# A nanobody against a PIN domain, mutation by mutation

The nanobody covers a patch of a PIN domain-containing protein where two loops and their neighbouring helices meet the solvent. The surface is rich in lysine, interspersed with phenylalanine, methionine, proline and glycine.

Target sequence: MDNRVFLDTNYFIDAIHRKPEKNILEALIGYAAYVSPISVPIYCYLFKIEVPNDNLSIQIEKFRFVDLTREILEKAVSGPTKDLEDNIQLHSAAEAECDYFLTNDEELLKMKFFGKTKIASKLSDNYS

Starting nanobody: EVQLVESGGGLVQAGGSLRLSCVASGIFSSDNQVAWYRQPPGNERDWVATIFGDETAIADSVKGRFTVSRDNAKNTLYLQMNSLEPEDTATYYCWDSKNGIWGQGTLVTVSS

Numbering is sequential along each chain, without an antibody scheme. All structures and outcomes here come from computation, and none was measured experimentally.

At the start, the nanobody's CDR1 and CDR2 reach the target loop from K112 to K116, while CDR3 touches both F114 and the stretch from K75 to P80. The framework rests against target P80, K82, K110 and M111. Mutations are always in the nanobody, and each variant is compared with its parent, the best design up to that point.

## 1. F52L, I58V and S97D

In CDR2, F52 lies against target K116 and I58 grazes K112, while S97 in CDR3 meets F114. This variant will presumably bind more weakly than the parent. It has no reliable modelled pose, so I cannot assign the loss to any one mutation.

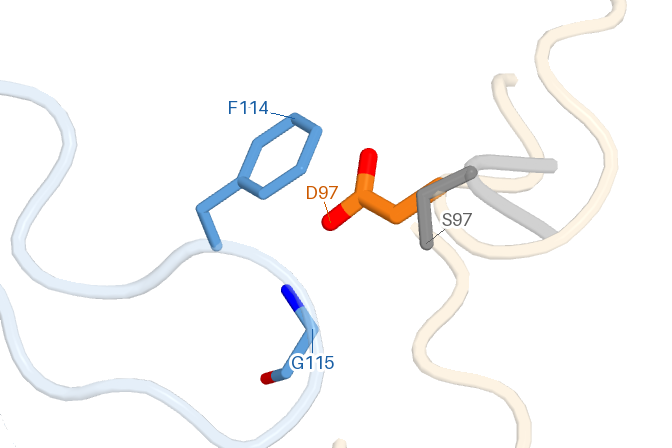
S97D beside target F114 and G115, with the old side chain gray, the new one orange and the target's residues blue. Only one of the repeated predictions is pictured each time, with dashes for its possible hydrogen bonds; the text follows the consensus of the predictions, so the two can differ.

## 2. S29D and F52N

S29 in CDR1 makes no lasting contact, and F52 leans on target K116. For this pair, predicted binding is much higher, and it becomes the parent. N52 settles against target F113, while K116 gains a salt bridge to nanobody D31 and packing from Q33. Nanobody W95 also reaches target H91. Removing the ring may let CDR1 approach K116, although D29, without a steady contact itself, could help through its charge.

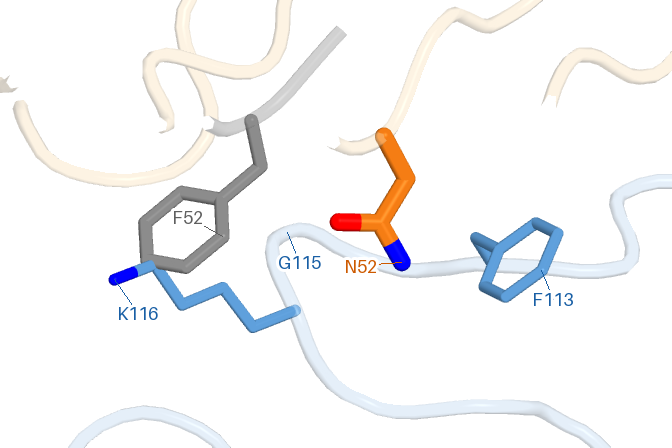
F52N with target F113, G115 and K116.

## 3. Q33E and E55Y

Q33 in CDR1 touches target G115 and K116, and E55 in CDR2 lies against F113. Following these mutations, the modelled complex is far less stable. No dependable pose emerges to show whether burying a charge at 33 or losing one at 55 is responsible.

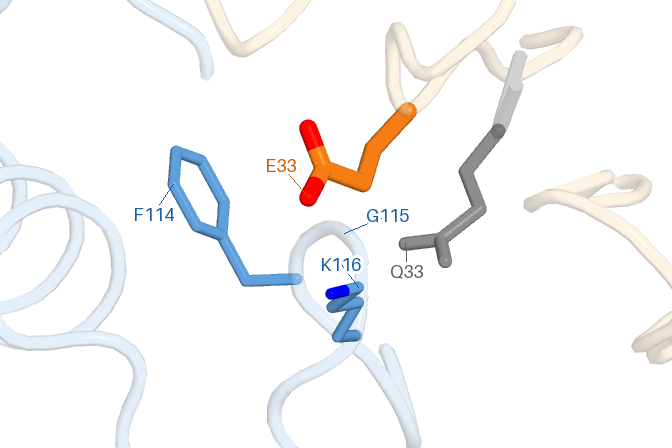
Q33E near target F114, G115 and K116.

## 4. N52T and E55K

Both N52 and E55 rest on target F113. As I read the prediction, this pair is a large loss for binding. The pose is again uncertain. Reversing a charge near so many target lysines is a plausible cause, but the branched threonine could also contribute.

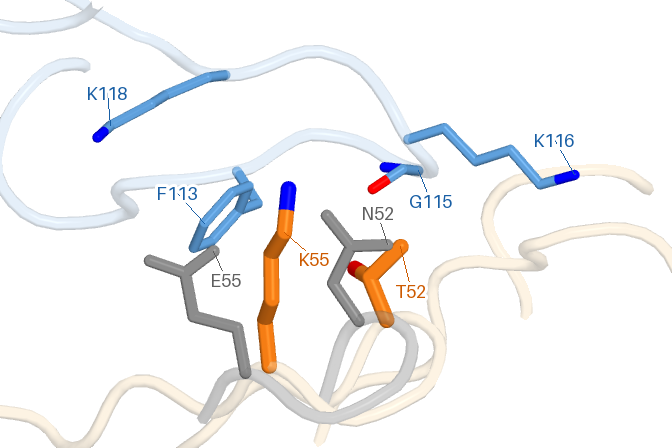
N52T and E55K laid onto the parent's pose, with target F113, G115, K116 and K118.

## 5. Q33A

This mutation trims the glutamine that touches target G115 and K116 to a methyl group. The variant is expected to bind on par with the parent, which stays. A33 keeps the G115 contact and gives up K116, suggesting that the long side chain adds little overall.

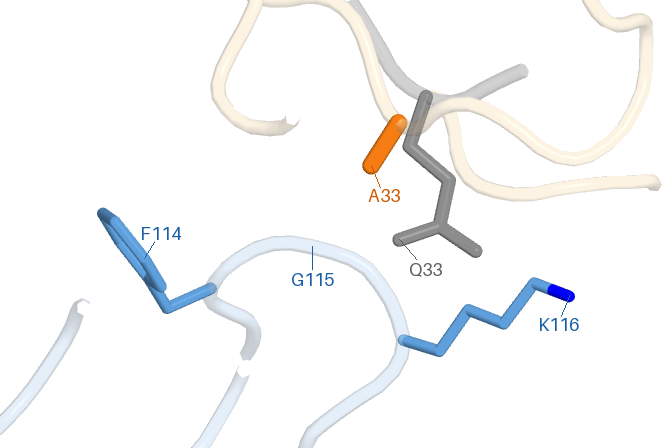
Q33A beside target F114, G115 and K116.

## 6. N32S and N52R

N32 in CDR1 has no steady partner, while N52 contacts target F113. Here, computed binding is much lower. S32 stays off the target, but R52 spans F113 and K116 and hydrogen-bonds to the K116 backbone. Nanobody Q33 leaves K116 for F114 and a hydrogen bond to the G115 backbone. The new contacts look attractive, so I suspect a cost from arginine and glutamine crowding the same loop.

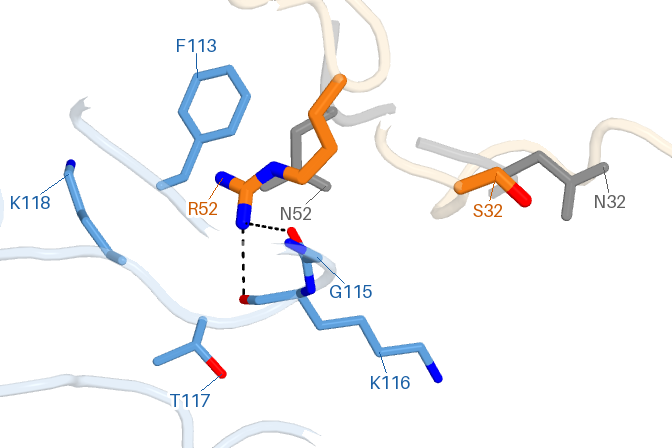
N52R and N32S with target F113, G115, K116, T117 and K118.

## 7. N52R, A57G and S97D

N52 touches target F113, and A57 in CDR2 touches K112 and F113. S97 meets F114 and hydrogen-bonds to the G115 backbone. After these mutations, the complex is predicted to be far less stable. R52 again reaches K116, and D97 keeps the serine's contacts while packing against G115. However, G57 hardly reaches K112, and K116 loses both the D31 salt bridge and Q33. Arginine may be displacing CDR1, with the missing methyl at 57 a further possible cost.

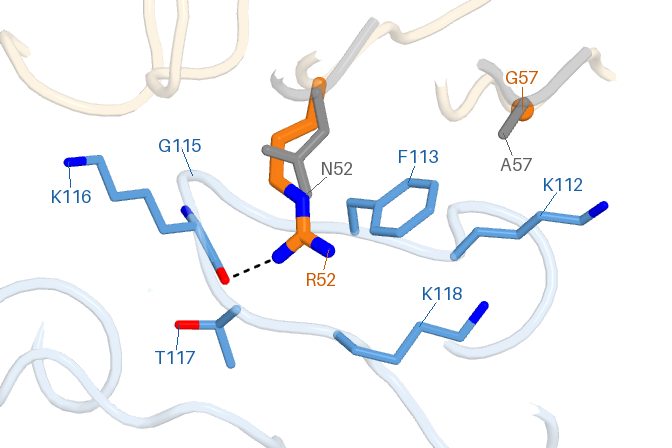
N52R and A57G with target K112, F113, G115 and K116.

## 8. N32S and G100A

N32 is off the interface, and G100 in CDR3 only brushes target K75, S78 and H91. To my eye, the model shows a gain for binding, and both mutations are carried forward. A100 now packs against K75, though nanobody S97 loses its hydrogen bond to G115. Since S32 makes no steady contact, the added methyl is the likelier contributor, perhaps also stiffening CDR3, but neither change is tested alone.

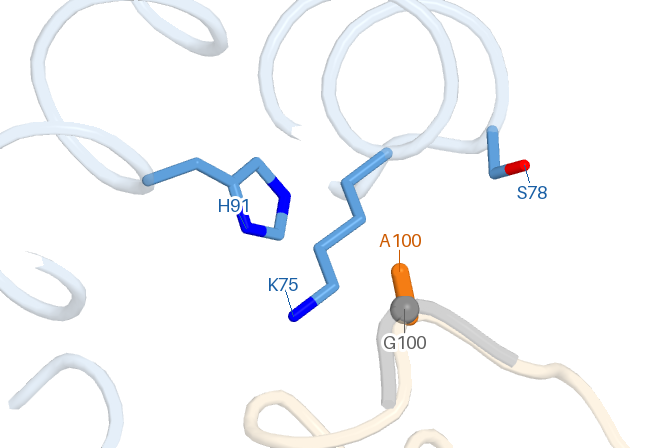
G100A with target K75, S78 and H91.

## 9. Q33A, V34M and N52R

Q33 touches target G115, and V34 in CDR1 has no steady contact. N52 lies on F113 and now hydrogen-bonds to the G115 backbone. This variant should, by prediction, bind more strongly, and it becomes the parent.

A33 nestles against target F113, F114 and G115, making a backbone-to-backbone hydrogen bond with G115, while R52 covers F113 and K116. Nanobody D29 gains a salt bridge to K116, S32 reaches G115, and T50 hydrogen-bonds to the M111 backbone. The D31 contact with K116 and the K98 hydrogen bond to K75 disappear.

Both earlier arginine variants kept Q33, so I infer that alanine makes room for R52. M34 stays off the target, but an indirect contribution remains possible.

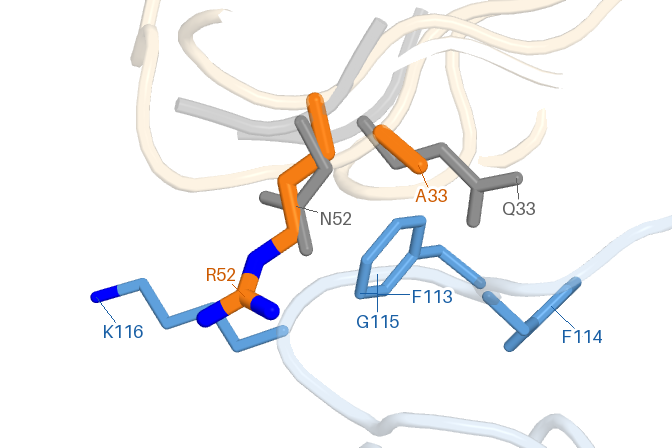
Q33A and N52R with target F113, F114, G115 and K116.

## 10. S97D

In this parent, S97 touches only target F114. For S97D, predicted binding is higher, and the mutation is kept. D97 packs on F114 and G115 and hydrogen-bonds to the G115 backbone. Nanobody D31 returns to K116, while A33 lets go of both phenylalanines and T50 loses its bond to M111. A short carboxylate probably suits this exposed backbone in a basic patch. The losses in variants 1 and 7 may therefore reflect the accompanying mutations or the different parents.

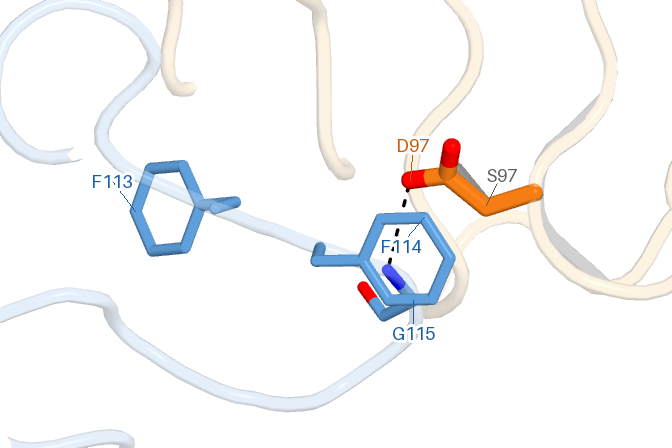
S97D with target F113, F114 and G115.

## 11. D54E and I58Y

Neither of these CDR2 residues holds a steady contact with the target. Following the mutations, the modelled complex is about equally stable, and the parent stays. E54 and Y58 also remain off the interface, which probably explains the tolerance.

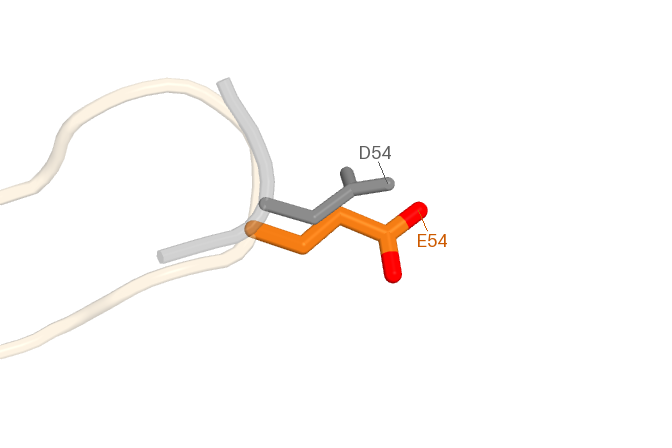
D54E, with no target residue close enough to draw.

## 12. R52S and A57G

R52 lies across target F113 and K116 and hydrogen-bonds to the K116 backbone, while A57 touches K112. I read this pair as a large predicted loss for binding. S52 reaches only F113, and G57 scarcely meets K112. Both truncations remove packing, and either could matter: A57G also appears in variant 7.

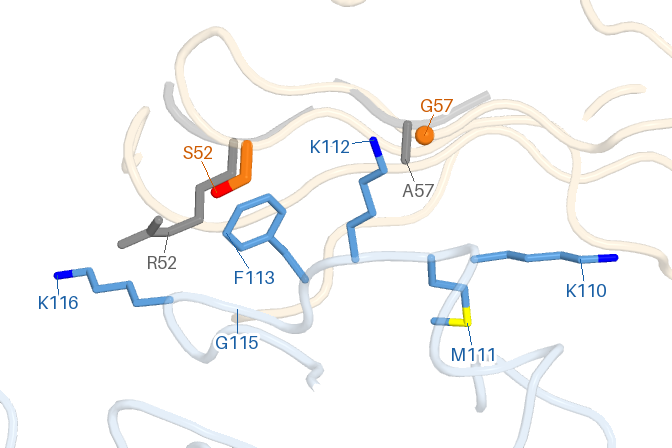
R52S and A57G with target K112, F113, G115 and K116.

## 13. D29Y and A33P

D29 forms a salt bridge with target K116, and A33 pairs its backbone with G115. This variant is expected to bind far more weakly than the parent. Y29 finds no steady partner, and P33 touches G115 without the hydrogen bond. Nanobody D31 and S32 lose their contacts too. Proline lacks an amide hydrogen and restricts the backbone, so it probably disturbs the fit of CDR1, though tyrosine may share the blame.

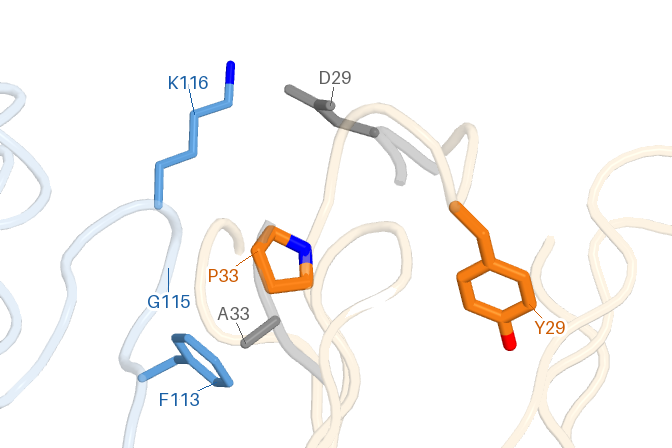
A33P and D29Y with target F113, G115 and K116.

## 14. D29Q and D31A

Both aspartates engage target K116, D29 through a salt bridge and D31 through packing. For this pair, computed binding holds steady, and the parent is retained. Q29 makes no lasting contact, and A31 only skims G115 and K116. The salt bridge thus seems dispensable, which points further toward proline in the previous variant.

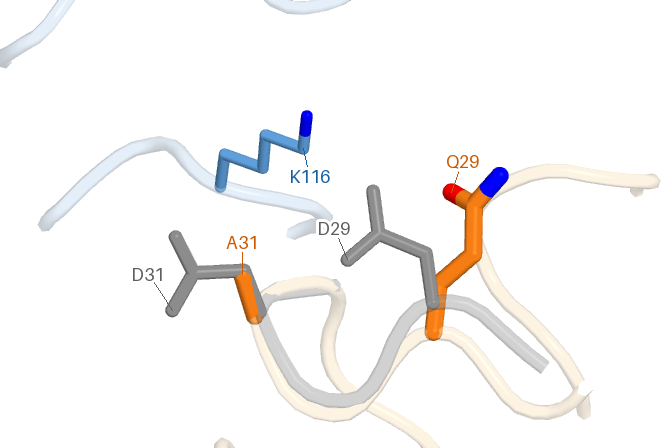
D31A and D29Q near target K116.

## 15. R52E and A100E

R52 holds target F113 and K116, and A100 rests on K75. With glutamate at both positions, the predicted complex is far less stable. There is no trustworthy pose to interpret, but simply placing acids near the target's lysines appears insufficient. Glutamate cannot donate arginine's hydrogen bond, and it may be too large at 100.

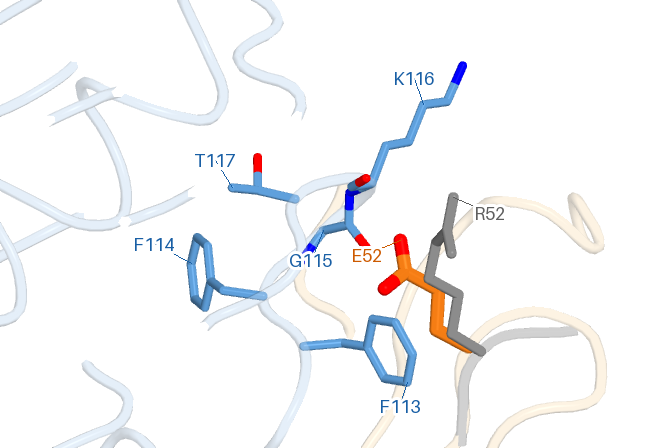
R52E laid onto the parent's pose, with target F113, F114, G115, K116 and T117.

## 16. R52Y and D97F

R52 and D97 pack along the target loop, hydrogen-bonding to the backbone at K116 and G115 respectively. The way I see the prediction, this is a loss for binding. Y52 still covers F113 and K116, and F97 touches M111, F114 and G115, but both hydrogen bonds vanish. So do the D29 salt bridge and the S32 contact. Aromatic packing apparently cannot replace the polar fit.

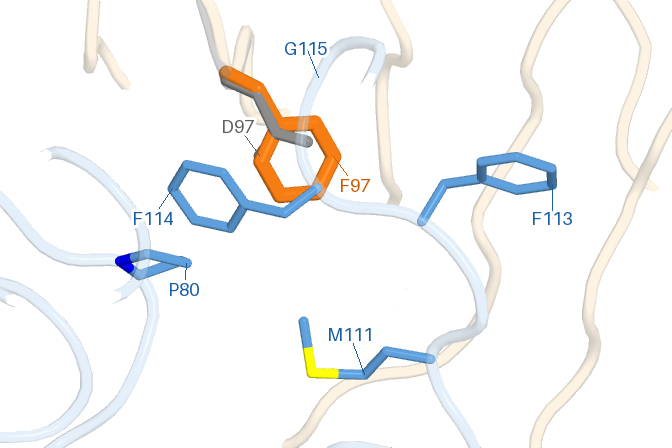
D97F with target P80, M111, F113, F114 and G115.

## 17. S32D

S32 sits against target G115. The S32D variant will presumably bind about as well as the parent, which stays. D32 shifts to K116 and forms a salt bridge, while nanobody D31 loses its contact there. One aspartate seems simply to replace another.

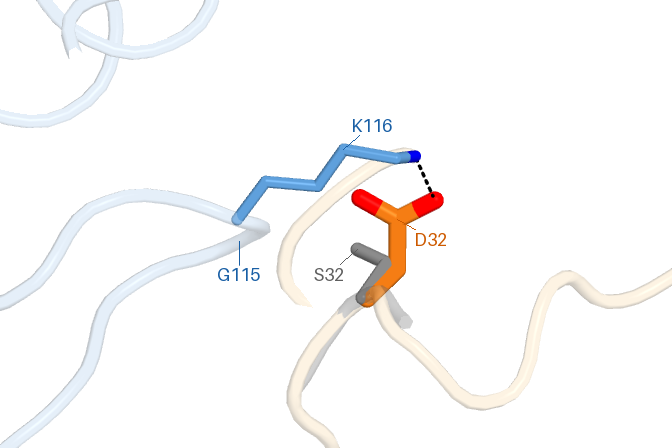
S32D with target G115 and K116.

## What the target asks of a binder

The best design is variant 10, carrying S29D, N32S, Q33A, V34M, F52R, S97D and G100A relative to the start. Its modelled interface is confident, and its predicted binding is far stronger than the starting nanobody's.

Final nanobody: EVQLVESGGGLVQAGGSLRLSCVASGIFDSDSAMAWYRQPPGNERDWVATIRGDETAIADSVKGRFTVSRDNAKNTLYLQMNSLEPEDTATYYCWDDKNAIWGQGTLVTVSS

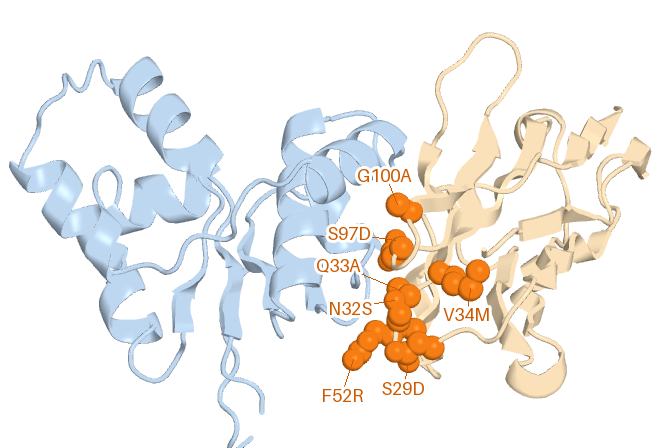
The final complex, with the target pale blue, the nanobody pale orange and side chains that differ from the start as orange spheres.

The predictions favor a close polar fit to the target loop from F113 to K116. On the nanobody, that means a small residue at 33 whose backbone can pair with G115, an aspartate at 97 bonding to the same glycine, and an arginine at 52 reaching the K116 backbone. The arginine is favored only in designs that also carry A33 and M34. Alanines at 57 and 100 supply compact packing on target K112 and K75, and E55 against F113 appears worth keeping, though none of these three is tested alone.

The rest of the modelled interface comes from residues that are never varied. Nanobody Y37, W95 and W102 surround target P80, and W47 covers K110 and M111. Nanobody E44 and D46 pair with target K82, and D60 with K110.

The predictions argue against variants with proline at 33, glycine at 57, serine or glutamate in place of R52, or aromatics at both 52 and 97. Positions 54 and 58 look tolerant, and adding or removing CDR1 salt bridges to target K116 makes little computed difference in the final background.